# Side-chain swaps in a minibinder against a Paracoccus DUF1311 protein

The target, a DUF1311 domain-containing protein from Paracoccus: MIGPLAVIALVQVASSGPYIPAPQVLHLCVPPADPIEDQATLERHGIEEREEYIRYFNDLNAYLLCLQKSQTDIIQQSNVWHERYKEKFLSE

The starting 92-residue minibinder: HQPLTKLALDLEKSTKDLKKAYEEIVATFLNIISVVENSKKYSKKEFGKRLDQARSEAAKANEKFSKILKKVQKLLPQVVKEQEERAKAAAN

A model of the two together, with the target as the first chain:
Amino acid sequence: MIGPLAVIALVQVASSGPYIPAPQVLHLCVPPADPIEDQATLERHGIEEREEYIRYFNDLNAYLLCLQKSQTDIIQQSNVWHERYKEKFLSE
Amino acid sequence: HQPLTKLALDLEKSTKDLKKAYEEIVATFLNIISVVENSKKYSKKEFGKRLDQARSEAAKANEKFSKILKKVQKLLPQVVKEQEERAKAAAN
Repeated sequence: MIGPLAVIALVQVASSGPYIPAPQVLHLCVPPADPIEDQATLERHGIEEREEYIRYFNDLNAYLLCLQKSQTDIIQQSNVWHERYKEKFLSE
Repeated sequence: HQPLTKLALDLEKSTKDLKKAYEEIVATFLNIISVVENSKKYSKKEFGKRLDQARSEAAKANEKFSKILKKVQKLLPQVVKEQEERAKAAAN
């Protein structure tokens, strides 16, 4: 997959909308699961509350980085589309 | 004792706001593509107007996301620091 047409074809195969799979591709960012606060559940799984919050904070940091990268990619793609269609107007 | 719950609640709420703001970015991106793909339905003047409006909405969504992202990025280390300070009682 090396061009906009290849991306569009994948989108249409994966979904019925032109860029609905773009949200799936761009939404590979997994939000962190809420921290387990129930003491009985923590004891059942052998998890210290401190370690559960460390897991949550690490997952949250990874989520923030993923979202930031995804935002940058979306802005870049939007700029490419704008420049492509600005040239269309000029070619007239 | 309890100060972590207030700051942690602020972090949790802002993370949910961030997810929603990201979804708005994706929606504005899809709208830009929709305007481009429907360009045959518009005169050149109408197309330019609709594209400018779609880009303006995308800029607003990106600005909102960036502000919330900065807020979460500021809150996260503060919550981590408070968690570490409260963990001292368990380590002593």

The site was long and mostly helical. Target residues F57, L60, L64, L67, I74 and I75 formed a hydrophobic strip, interrupted by polar S70 and Q71 and continued by aromatic W81, Y85 and F89. The binder laid two helices along it.

All structures and outcomes here were computed rather than measured, with each effect judged by comparing predicted interfaces. Every mutant was made from, and compared with, the best design so far, called the baseline.

## 1. R55P

Binder R55, in helix 2, rested against target H82. Predicted binding with R55P worsened sharply. The mutant could not be placed reliably on the target. Proline lacks a backbone amide hydrogen, so it probably disrupted the helix as well as removing the long side chain.

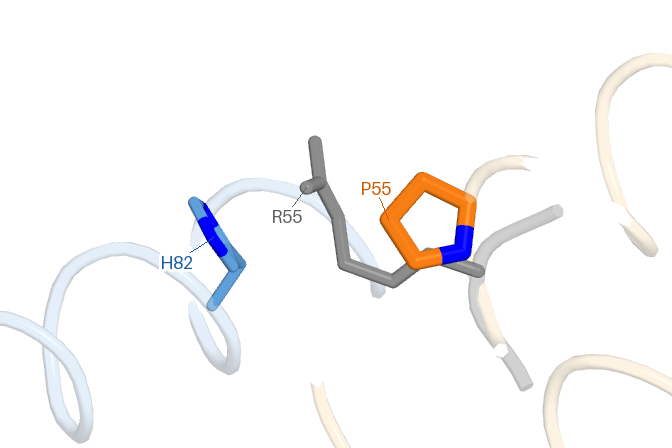
R55P laid onto the baseline pose near target H82, with the old side chain gray, the new one orange and target residues blue. The close-ups each come from a single predicted structure, whose polar contacts are dashed; the text goes by what most predictions agree on, which may be fewer bonds.

## 2. K19F and V26L

In helix 1, K19 grazed target Y63 and V26 grazed target I74. This mutant was expected to bind far more weakly than the baseline. No dependable pose emerged. Added bulk may have crowded the interface, but neither swap was tested alone.

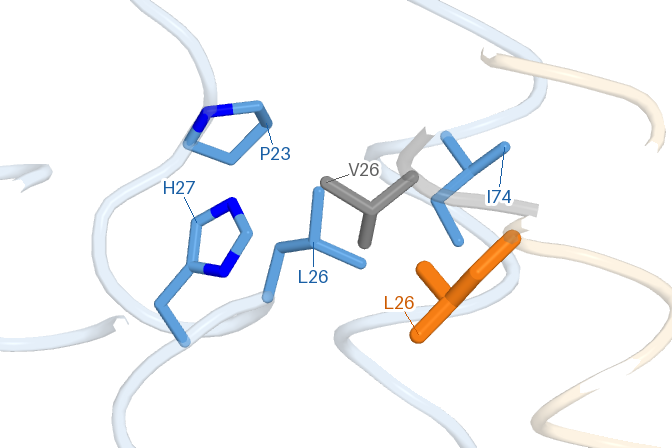
V26L with target P23, L26, H27 and I74.

## 3. I33Q and F65Y

I33 in helix 1 lightly touched target W81, while F65 in helix 2 packed against target L67 and Q71. The predicted effect of the pair was a severe impairment. The binding geometry became uncertain. Both swaps put polar groups near hydrophobic surface, and either could have been responsible.

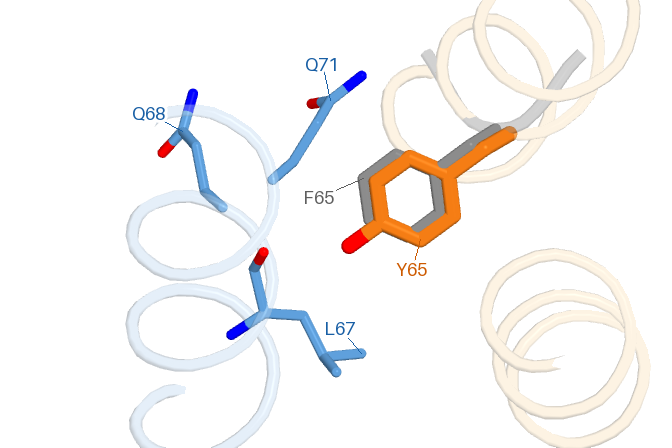
F65Y laid onto the baseline pose, with target L67, Q68 and Q71.

## 4. F29G

The ring of F29, in helix 1, covered target I74, Q77 and S78. Due to F29G, the modelled interaction was badly undermined. No convincing complex remained. Glycine likely left a gap where the ring had been and loosened the helix.

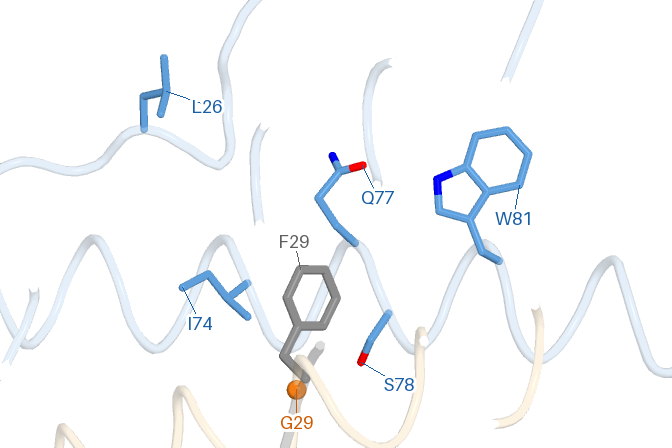
F29G with target I74, Q77, S78 and W81.

## 5. A87E

A87, late in helix 2, had no lasting contact with the target. As a result of A87E, predicted affinity decreased. The pose was uncertain, and the contacts did not explain why a negative charge here should hurt.

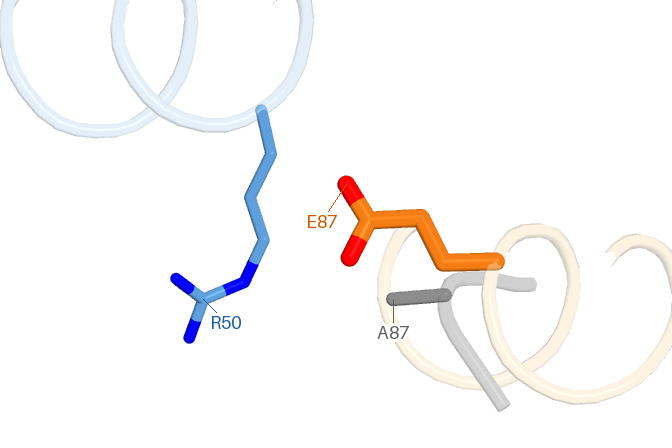
A87E with target R50.

## 6. E23D and I25R

In helix 1, E23 had no regular partner, whereas I25 lay against target Q71 and I74. Computed binding with these swaps worsened greatly. The mutant found no clear placement. Arginine may have been costly to bury beside I74, though aspartate, a poor helix former, could also have contributed.

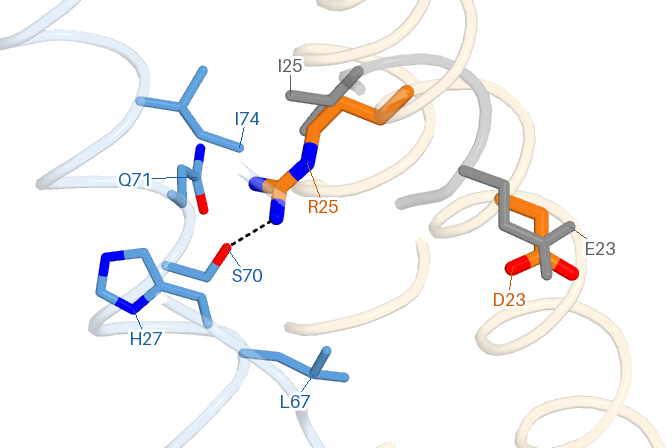
I25R and E23D with target H27, L67, S70, Q71 and I74.

## 7. L51G

L51, in helix 2, only brushed target H82. The L51G mutant was expected to bind far more strongly than the baseline, and it became the new baseline.

G51 itself just reached target Y85, but contacts appeared elsewhere. Binder K16 formed a salt bridge with target D34, binder V36 met target K88, and binder E37 met target W81. Although glycine usually destabilizes helices, removing the leucine may have let the binder settle closer to the target.

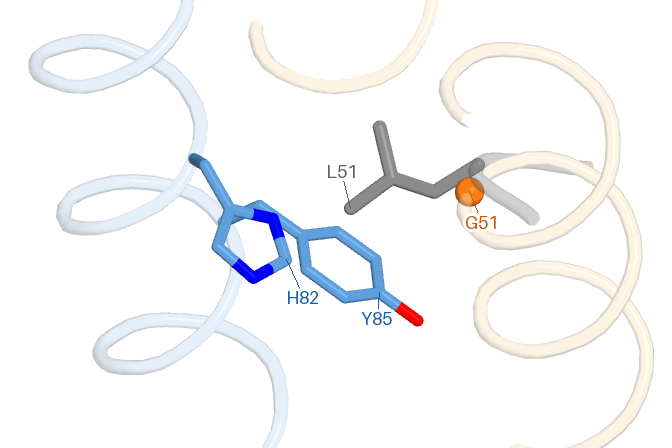
L51G with target H82 and Y85.

## 8. E37M

Binder E37, in helix 1, now leaned on target W81. The prediction for E37M was a probable impairment. Methionine still contacted W81, and binder N62 gained a backbone hydrogen bond with target Q71, so the contacts left the decline unexplained.

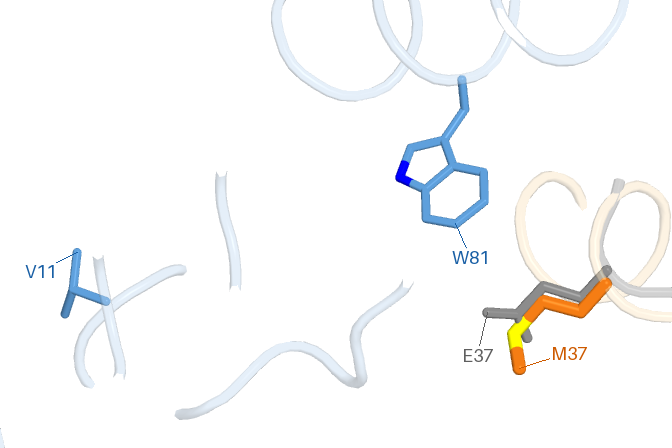
E37M with target V11 and W81.

## 9. N62Q

N62, in helix 2, hydrogen-bonded to target Q71 and sat against target I75. Due to N62Q, the predicted interaction was greatly weakened. Glutamine kept both contacts, but binder I25 lost its packing with Q71. The extra methylene group may have disturbed a closely spaced cluster.

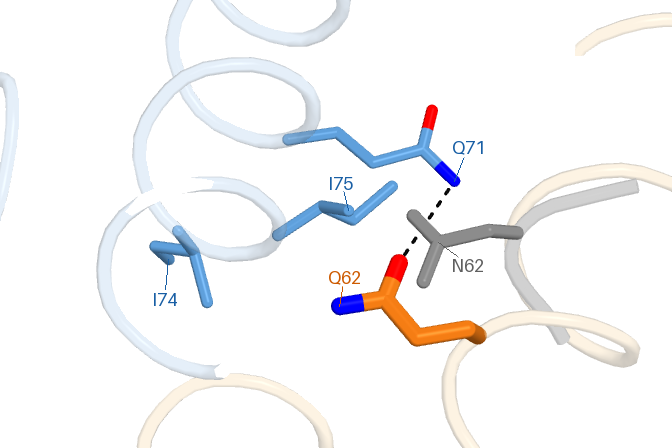
N62Q with target Q71, I74 and I75.

## 10. F29W

In this baseline, binder F29 contacted target I74, Q77, S78 and W81. As a result of F29W, computed affinity fell steeply.

Tryptophan kept those partners, and binder N62 gained a backbone hydrogen bond with target Q71. However, binder K16 lost its salt bridge, Y22 its hydrogen bond to the backbone of target L26, and I25 its contact with Q71. The larger ring probably displaced helix 1. Together with F29G, this suggested a space sized for phenylalanine.

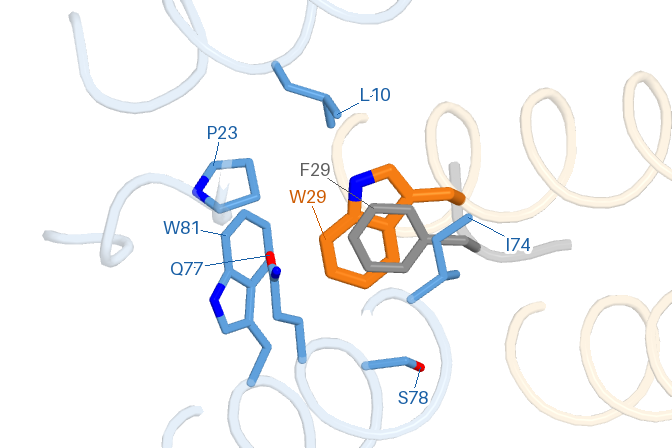
F29W with target I74, Q77, S78 and W81.

## 11. F65S

Binder F65, lying against target L67 and Q71, was this time changed alone. Modelled binding with F65S became much worse. No trustworthy pose was obtained. Small, polar serine presumably could not replace the ring's cover over the hydrophobic strip.

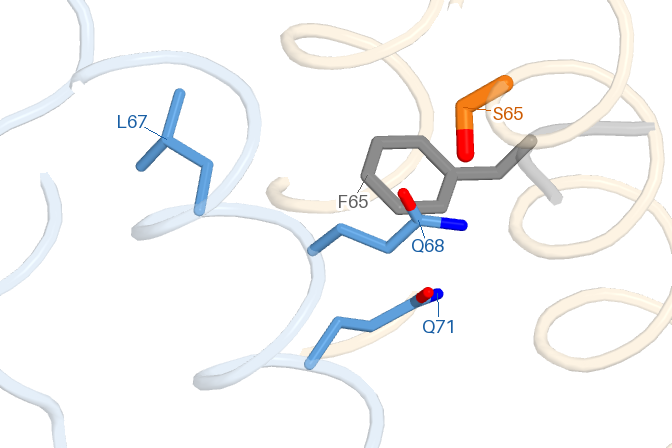
F65S with target L67, Q68 and Q71.

## 12. Q83E

Q83, late in helix 2, rested on target F57. For the Q83E mutant, expected binding was on par with the baseline's, and the swap was not kept.

Glutamate preserved the F57 contact, probably because it resembles glutamine in shape. Other changes may have offset one another: binder Y22 lost its bond to the target L26 backbone, N62 gained a backbone bond with target Q71, and E12 no longer sat near the like charge of target E37.

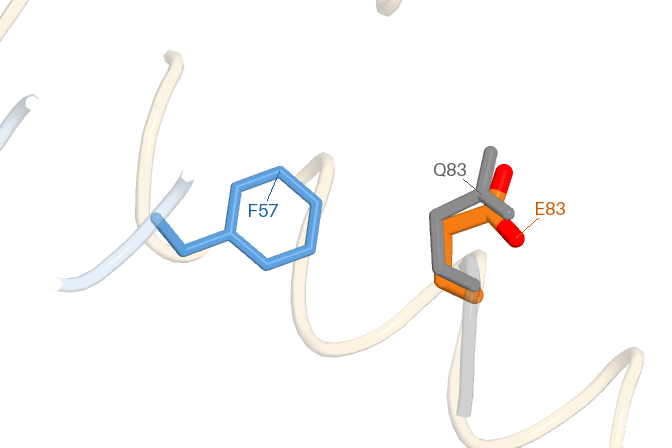
Q83E with target F57.

## 13. F47I and F65E

In helix 2, F47 nestled among target Y85, K88 and F89, and F65 covered target L67 and Q71. On the target, the pair was predicted to be a major impairment.

The pose shifted, leaving I47 skimming F89 and E65 skimming L67 and Q71. Binder Y22 and L69 picked up target C29 and L67, respectively, while binder L4 and T15 lost target E37 and L60. Given F65S, losing the ring at 65 may have been enough, so the cost of F47I remained unknown.

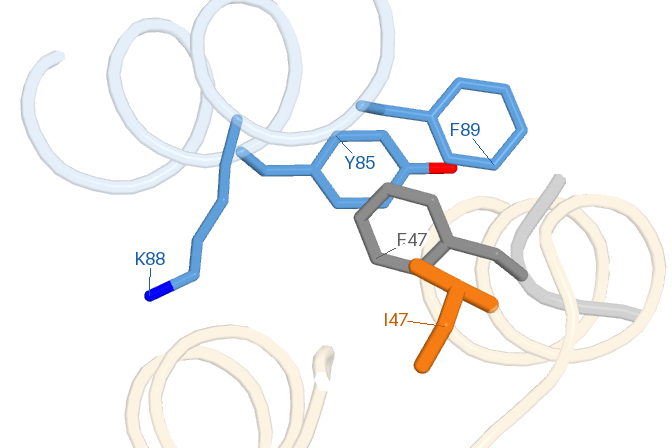
F47I with target Y85, K88 and F89.

## 14. K44I and L69D

Also in helix 2, K44 touched target F89 and E92, and L69 touched target L64 and Q68. Due to these swaps, the computed interaction was severely undermined. The mutant had no well-defined pose. A carboxylate against hydrophobic L64 was a plausible cause, but K44I could not be excluded.

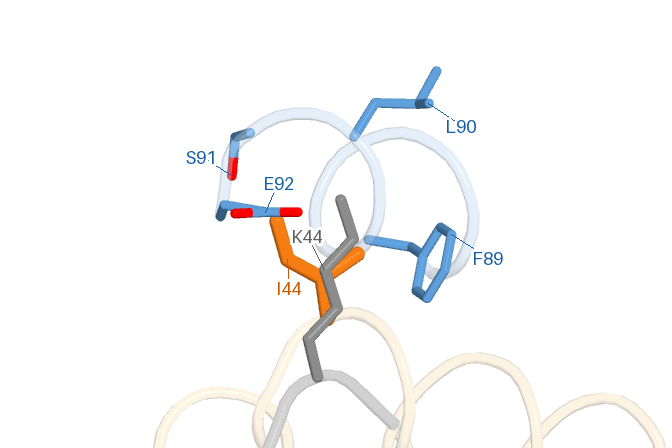
K44I laid onto the baseline pose, with target F89, L90, S91 and E92.

## 15. L30I

L30, in helix 1, made no persistent target contact. After L30I, predicted affinity held, and the baseline was retained. Isoleucine found no steady partner either, which probably explained why this conservative swap mattered little.

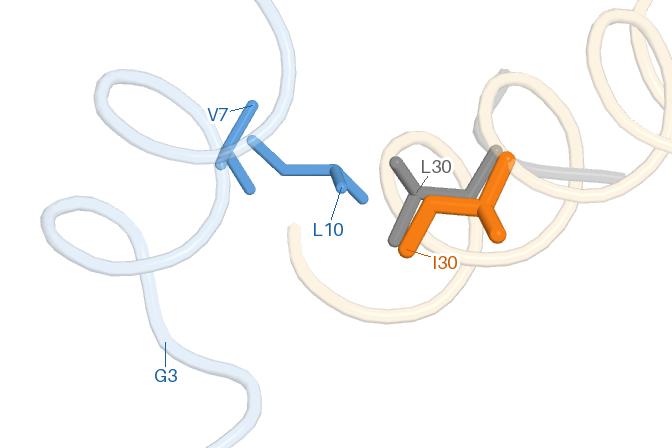
L30I with target G3, V7 and L10.

## 16. L4P and A58H

L4, in the binder's N-terminal loop, contacted target E37 and Y53, while A58 in helix 2 had no stable partner. Predicted binding with this pair improved, and both swaps were kept.

P4 retained target E37 but not Y53, H58 lightly touched target I74 and S78, and binder Y22 gained packing against target L26. Proline may have stiffened the loop, or histidine may have filled spare room at the interface; their effects were not separated.

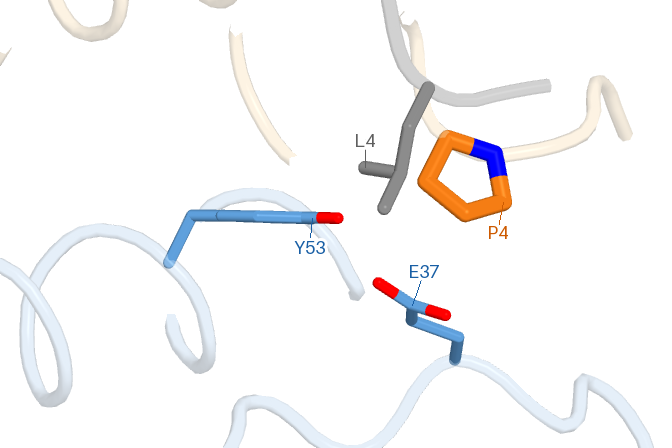
L4P with target E37 and Y53.

## The resulting design

The best design carried L4P, L51G and A58H. It had a confidently modelled interface and was predicted to bind far better than the start.

Its sequence: HQPPTKLALDLEKSTKDLKKAYEEIVATFLNIISVVENSKKYSKKEFGKRGDQARSEHAKANEKFSKILKKVQKLLPQVVKEQEERAKAAAN

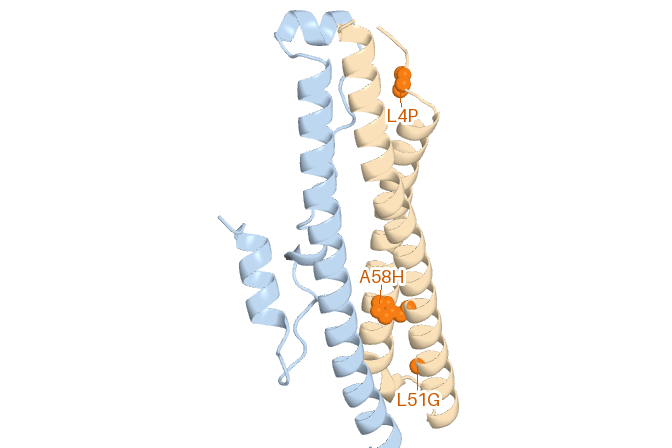
The whole final complex, with the target pale blue, the binder pale orange and side chains that differ from the start as orange spheres.

## What this target wants from a binder

The predictions favored hydrophobic cover along the target's strip. The clearest cases were phenylalanines at binder positions 29, over target I74 and W81, and 65, over target L67. Binder L11, L18, I25, L69, V72, L76, V79 and V80 extended this cover, and V36 and F47 met the aromatic end, although none of these was varied alone.

The favored design also made specific polar contacts. Binder N62 and S66 bonded to target Q71, binder Y22 to target S70 and the L26 backbone, and binder K16 to target D34. Asparagine was much preferred to glutamine at binder position 62, as was glycine to leucine at 51. Binder P4 and H58 were favored as a pair, while positions 30 and 83 tolerated similar side chains.

The predictions argued against proline at binder position 55, methionine at 37, glutamate at 87, a missing or larger ring at 29, and polar or charged replacements for the hydrophobic residues facing the strip.